Student: Which surface of the target, BfpH from Roseobacteraceae, does this minibinder cover?

Target sequence: MLSLVTAACIGQAAAAYNIDPVVIAAIMRTEGGTVGQYTENTNGTRDLGPMQINDDVWVGEVADHFFRGNERLAERELLNNGCFNVRAGAWILRRNIDLSDGDVLEGVGRYHSWTVRHKERYKGAFMRSIRSITGISRN

Starting binder: NFIPAKGETPEDTRRNYELFLSYPKWFKKLADSPLGKEEKIEEVRKSDHPEELKAIWIAFLDAIHAQ

In silico complex, binder last:
């Protein structure tokens, strides 16, 4: 059973992890993922749902933190529960921000990749999403 | 596969992010103010911001005021 993302889910995830809700929304727009769907990577791993959370990297940690170690349930929820996917994505983002000494933009880049070229490209796409949502380039 | 836009550099991206920080400063001050939830929501509705951004902000206000 699929559960779609709502604005309330974004607000709740933002509040839970002390992240600007616009930042979470911009990552979702940048990733372009869909509840119940995944992107298959060349190495056979999958990026799950709206926040494109990698199963190989994250299912175990999500299971331990949210589901008492139940990896099958964690994977199912990441794929099919849009609000949970967003909450887990915010949790991952908060960890990357904290690993980056509170630098939000650096944490956003690291959400995607720790490799400099990929990280910096992602930050650029993220800022395009920010401008799209906020309309900052007004006259 | 996040191909850079023409002319986009890491330095410009950082600069644009820093400009963005002044934008949510108004909202953060509103959210942290002693106003009630409904008064904060009304200030967002009155503001000259895109509707998508307003919806995101209202949802956040609902979340932080929830019991």
């Amino acid at each position: 059973m699929l559960s779609l993302v709502t604005a309330a889910c974004i607000g709740q995830a933002a509040a839970a992890y002390n992240i600007d809700p616009v930042v979470i929304a911009a990552i979702m727009r940048t990733e372009g993922g869909t509840v119940g769907q995944y992107t298959e990577n060349t190495n056979g791993t999958r990026d799950l749902g709206p926040m494109q959370i990698n199963d190989d990297v994250w299912v175990g940690e999500v299971a331990d933190h949210f589901f008492r170690g139940n990896e099958r349930l964690a994977e199912r929820e990441l794929l099919n529960n849009g609000c949970f996917n967003v909450r887990a994505g915010a949790w991952i983002l908060r960890r990357n921000i904290d690993l980056s000494d509170g630098d939000v933009l650096e944490g956003v880049g690291r959400y995607h990749s720790w490799t400099v070229r990929h990280k910096e490209r992602y930050k650029g796409a993220f800022m395009r999403s920010i401008r799209s949502i906020t309309g900052i380039s007004r006259n | 596969n996040f191909i850079p836009a023409k002319g986009e550099t890491p330095e410009d991206t950082r600069r644009n992010y820093e400009l963005f920080l002044s934008y949510p400063k108004w909202f953060k001050k509103l959210a942290d103010s002693p106003l009630g939830k409904e008064e904060k929501i009304e200030e967002v509705r009155k503001s000259d911001h895109p509707e998508e951004l307003k919806a995101i902000w209202i949802a956040f206000l609902d979340a932080i005021h929830a019991q």

Tutor: A mostly helical face, with hydrophobic patches among charged residues. The binder meets it mainly through its opening loop and first and third helices. All structures and outcomes here are computed, so none is an experimental finding.

Student: How does Ala5→Tyr/Ile56→Trp/Ala59→Val in the binder change affinity?

Tutor: It is predicted to lower it greatly. Originally, loop residue Ala5 touches target Arg128, while in the third helix Ile56 meets target Pro21, Val22 and Ala25, and Ala59 meets target Ala7. The mutant has no reliable placement. Crowding is plausible, but no single swap can be blamed.

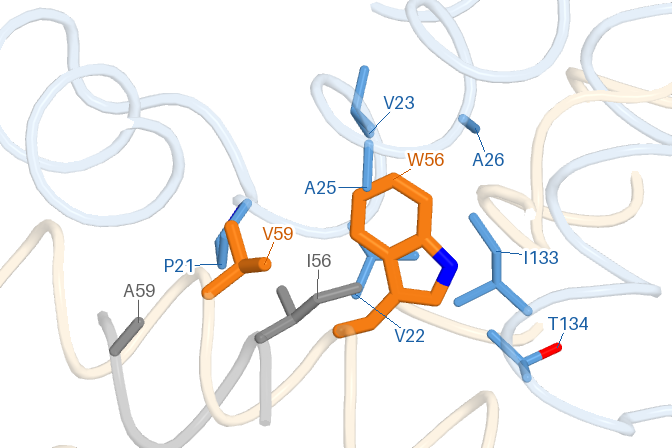
Ile56→Trp/Ala59→Val overlaid on the earlier pose near target Pro21, Val22 and Ala25, with old side chains gray, new ones orange and target residues blue. Dashes in these pictures mark polar contacts in a single prediction; only those that persist from model to model count as bonds in the text.

Student: Does Asn16→Asp improve binding?

Tutor: Yes, a predicted improvement, and it becomes the current lead. In the first helix, Asn16 only grazes target Met127 and Arg131. Aspartate, similar in size but negative, forms salt bridges with target Arg131 and Arg138, which likely explains the gain.

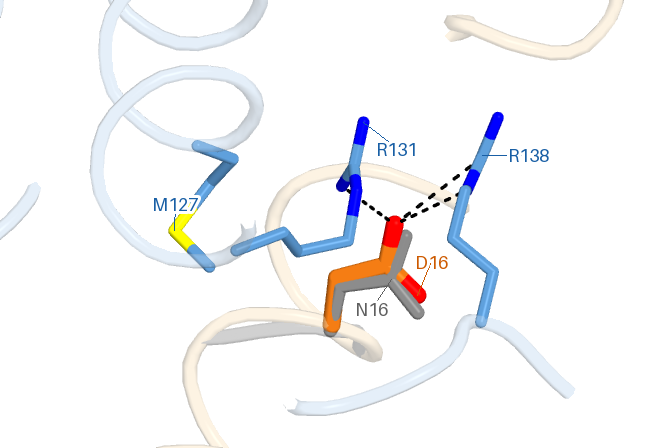
Asn16→Asp beside target Met127, Arg131 and Arg138.

Student: With Trp57→Leu, would the complex be more or less stable?

Tutor: Far less stable, as modelled. This third-helix tryptophan only brushes target Val22, and leucine only brushes target Pro21. However, binder Tyr23 and Ile56 lose contacts, suggesting that the large ring supports the surrounding interface.

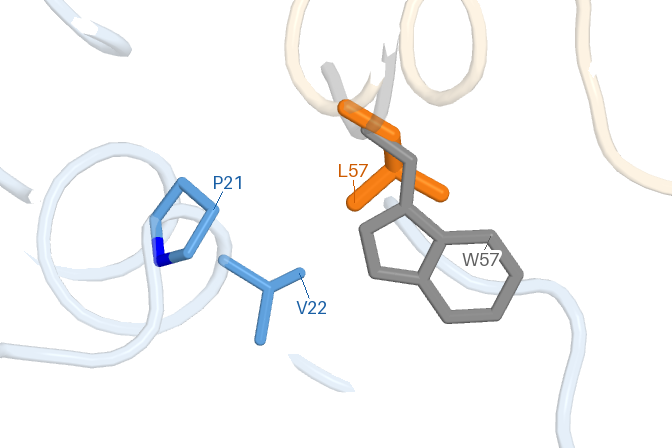
Trp57→Leu beside target Pro21 and Val22.

Student: True or false: Asp16→Glu would outperform the current lead.

Tutor: False, it is expected to underperform. Both acids pair with target Arg131 and Arg138, so the contacts leave this unexplained. Perhaps the longer side chain costs more to hold still.

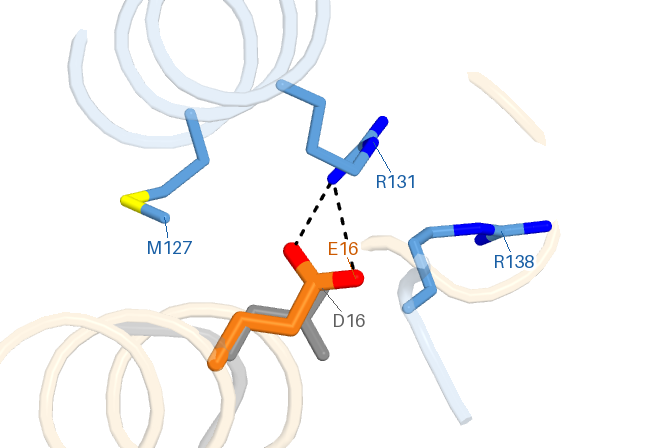
Asp16→Glu beside target Met127, Arg131 and Arg138.

Student: What does Tyr17→Leu/Tyr23→Leu/Ile64→Tyr do to affinity?

Tutor: Predicted affinity falls sharply. In the first helix, Tyr17 covers target Val104, Leu105, Phe126 and Met127, whereas leucine reaches only Leu105 and Met127. Binder position 23 still touches target Ile136, and position 64 loses a glancing contact with target Ala15. Reduced packing at 17 may matter, though this mutant cannot isolate it.

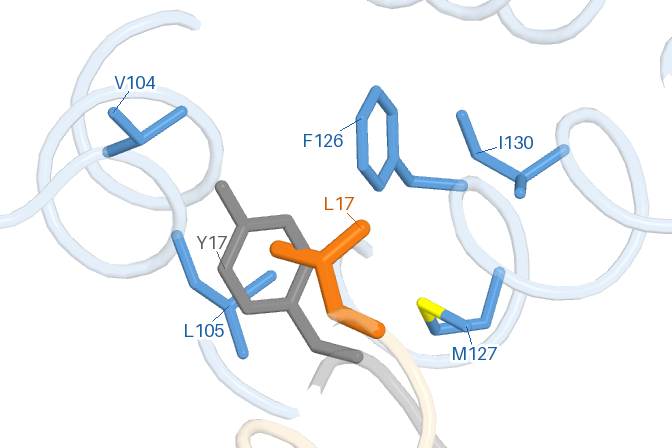
Tyr17→Leu beside target Val104, Leu105, Phe126 and Met127.

Student: Is Glu8→Asp/Asp12→Glu/Pro50→Ser an improvement?

Tutor: Yes, computed binding improves, and these swaps join Asp16 in the current lead. Binder loop position 8 keeps its salt bridge to target Arg128 and trades Arg131 for Arg138. Position 12 still hardly reaches target Arg138. In another loop, Ser50 keeps proline's contact with target Thr134 and adds a hydrogen bond to the target's Ile133 backbone. Binder Trp57 also gains one to target Asp20. The credit cannot be divided among the swaps.

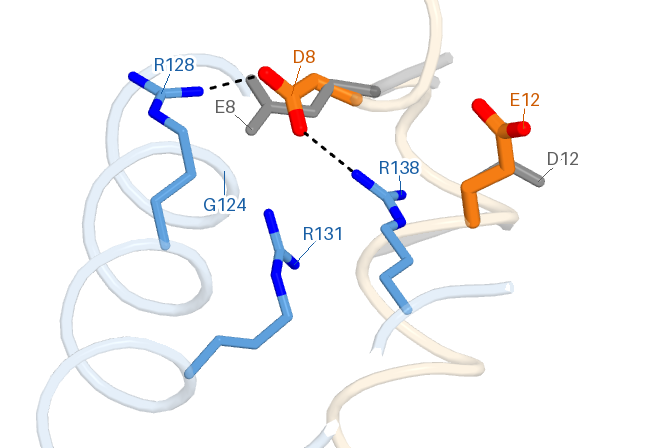
Glu8→Asp/Asp12→Glu beside target Arg128, Arg131 and Arg138.

Student: Would Phe60→Tyr make the complex more or less stable?

Tutor: About equally stable in the prediction, so Phe60 stays. Either ring lies from the third helix against target Gly11, Ala14, Ala15 and Pro21, and the hydroxyl finds no new partner.

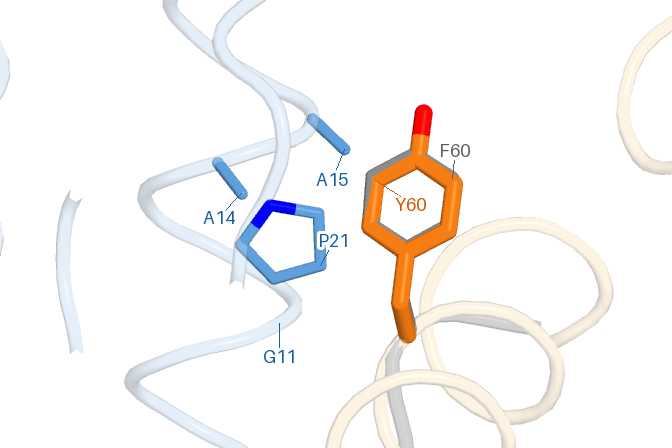
Phe60→Tyr beside target Gly11, Ala14, Ala15 and Pro21.

Student: True or false: Ile3→Pro would beat the current lead.

Tutor: False, a tie is predicted, and Ile3 stays. This loop isoleucine has no lasting target contact, and proline merely skims target Arg128. Neighboring binder Phe2 changes partners without evident benefit.

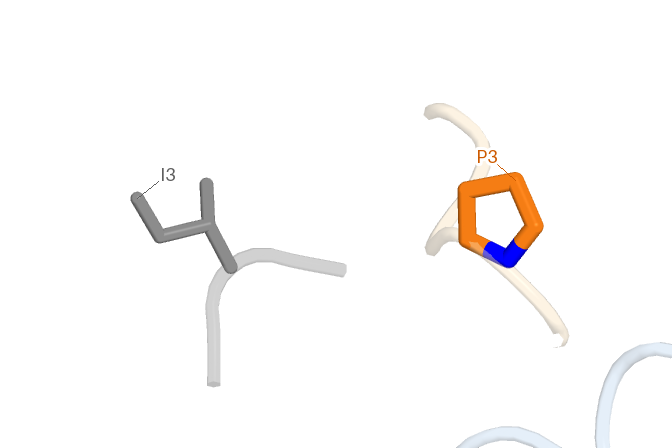
Ile3→Pro, with the old binder overlaid on the new pose.

Student: How does Arg14→Gln/Tyr23→Arg/Ala63→Glu affect affinity?

Tutor: Modelled affinity is about unchanged, so the swaps are not kept. Binder position 14 loses a salt bridge to target Asp103 but escapes the like charge of target Lys123. Position 23 keeps target Ile136 and loses Thr134, while 63 adds a hydrogen bond to target Gln12. Gains and losses may cancel.

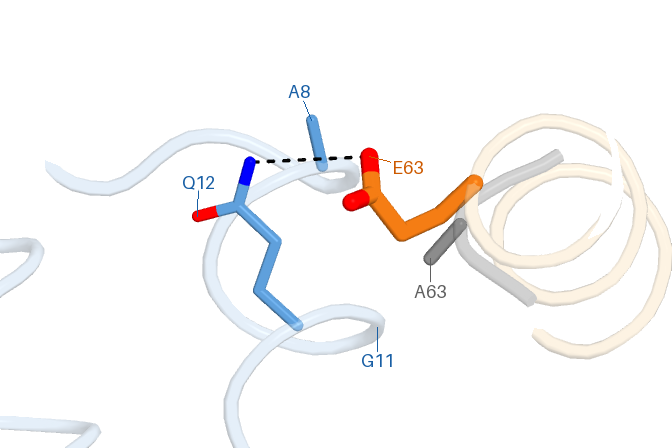
Ala63→Glu beside target Ala8, Gly11 and Gln12.

Student: Does Glu52→Asp improve binding?

Tutor: No, a predicted regression. From the third helix, Glu52 forms a salt bridge with target Arg29 and rests against target Ile133. Aspartate scarcely reaches either, so it seems too short despite having the same charge.

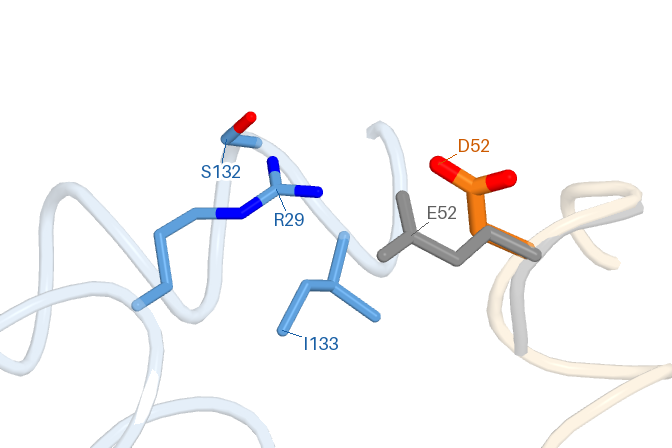
Glu52→Asp beside target Arg29, Ser132 and Ile133.

Student: If Glu12→Asn/Tyr17→Gln/Glu52→Met went in, would the complex be more or less stable?

Tutor: Far less stable by prediction, with no dependable bound arrangement. Glu12 has little contact to lose, but the other swaps remove the ring on the target's Val104 patch and the charge facing target Arg29. Either or both could matter.

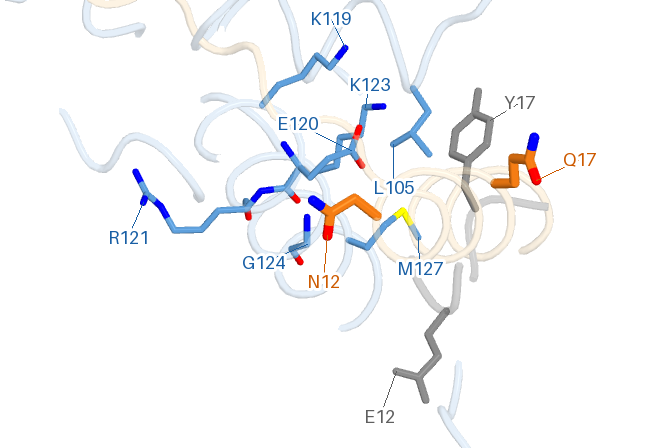
Glu12→Asn/Tyr17→Gln overlaid on the earlier pose near target Leu105, Lys123 and Met127.

Student: True or false: Phe2→Tyr would bind better than the current lead.

Tutor: False, they are expected to tie, and Phe2 stays. Both rings lean on target Arg117, with tyrosine exchanging target Arg121 for Glu120. This end of the loop appears adaptable.

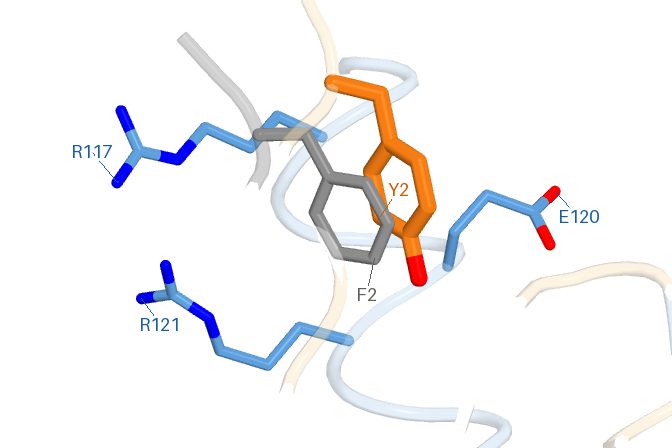
Phe2→Tyr beside target Arg117, Glu120 and Arg121.

Student: How does Tyr17→Glu change affinity?

Tutor: Computed affinity drops steeply. Tyrosine's packing against target Val104, Leu105 and Met127 dwindles to a faint touch on Leu105, and the binder shifts. A carboxylate likely makes a poor substitute for a broad ring on this hydrophobic patch.

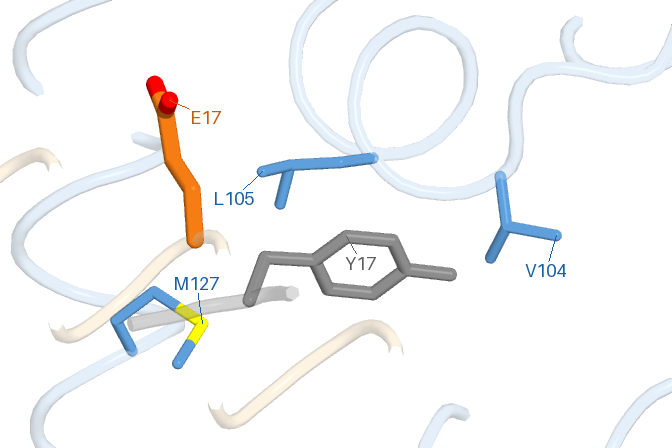
Tyr17→Glu beside target Val104, Leu105 and Met127.

Student: Is Asp16→Asn an improvement?

Tutor: No, a large predicted regression, without a trustworthy pose. Losing the charge that pairs with target Arg131 and Arg138 is the likely cause. The starting binder docks with Asn16, however, so the cost may depend on the other swaps now present.

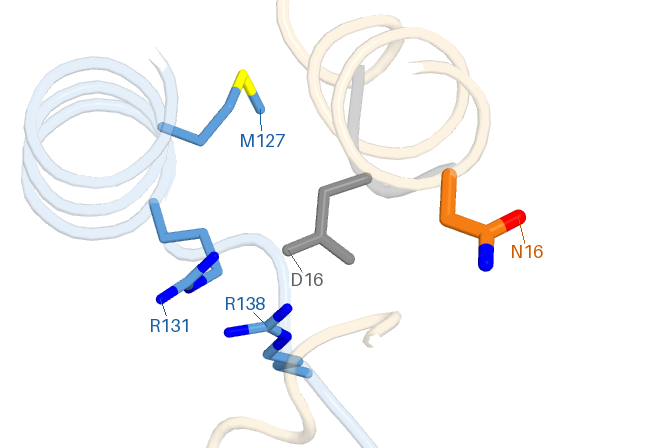
Asp16→Asn overlaid on the earlier pose near target Met127, Arg131 and Arg138.

Student: Would Trp57→Ile leave the complex more or less stable?

Tutor: Much less stable, as modelled. Isoleucine loses the hydrogen bond to target Asp20, and binder Phe20 and Tyr23 slip off target Ile136. Leucine also fares badly, in a design lacking that bond, so tryptophan's supporting bulk better explains both results.

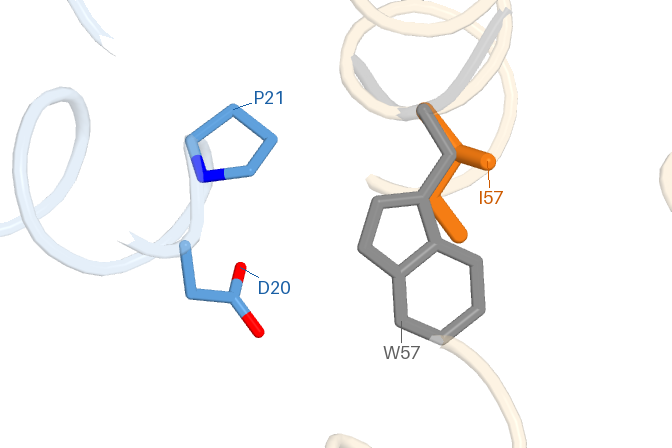
Trp57→Ile beside target Asp20 and Pro21.

Student: True or false: Tyr17→Leu/Tyr23→Leu/Ala55→Glu would outperform the current lead.

Tutor: False, it is predicted to fall far short. Leu17 retains only target Met127, Leu23 retains only target Thr134, and the binder moves. Position 55, previously without a steady partner, now touches target Ala7. Both mutants carrying this leucine pair do poorly, implicating the lost rings without separating their roles.

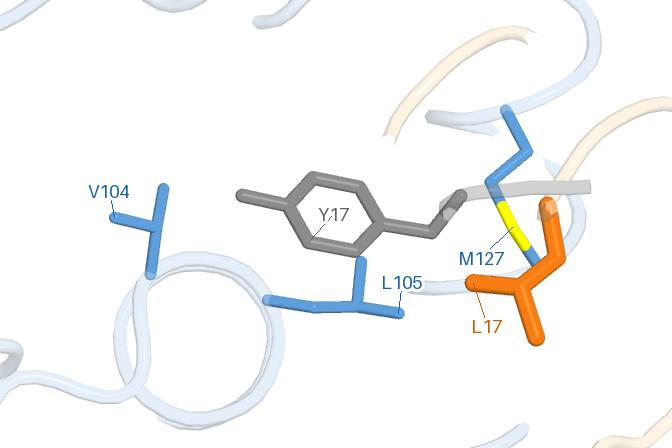
Tyr17→Leu beside target Val104, Leu105 and Met127.

Student: Which design comes out best overall?

Tutor: The one carrying Glu8→Asp/Asp12→Glu/Asn16→Asp/Pro50→Ser. It is predicted to bind better than the start, with a confidently modelled interface.

Its sequence: NFIPAKGDTPEETRRDYELFLSYPKWFKKLADSPLGKEEKIEEVRKSDHSEELKAIWIAFLDAIHAQ

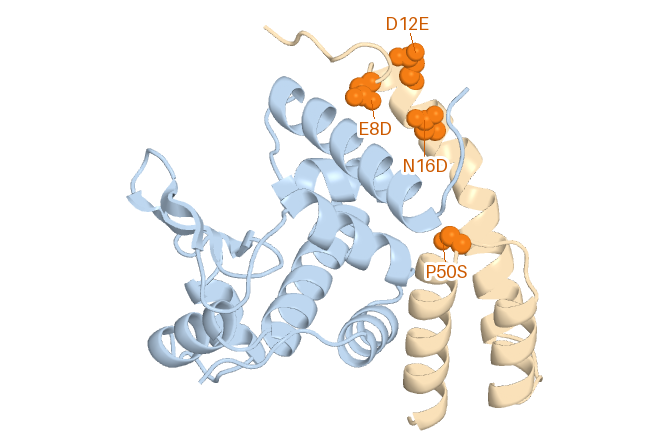
The final complex, with the target pale blue, the binder pale orange and side chains differing from the start as orange spheres.

Student: What does this target want from a binder?

Tutor: The predictions favor acids of suitable length facing its arginines: aspartate at binder position 16 for target Arg131 and Arg138, and glutamate at 52 for target Arg29. Binder Asp8, Glu12 and Ser50 are favored as a group.

They also favor tyrosine at binder position 17, over target Val104, Leu105 and Met127, and tryptophan at 57, apparently as a support. Binder Phe20, Leu53 and Ile56 supply further hydrophobic packing, though none is varied alone, and positions 2 and 60 accept phenylalanine or tyrosine.

They argue against neutralizing or lengthening binder Asp16, shortening Glu52, putting an acid at 17, or enlarging positions 5, 56 and 59 together. They also disfavor shrinking Trp57, even where it seems to make little contact with the target.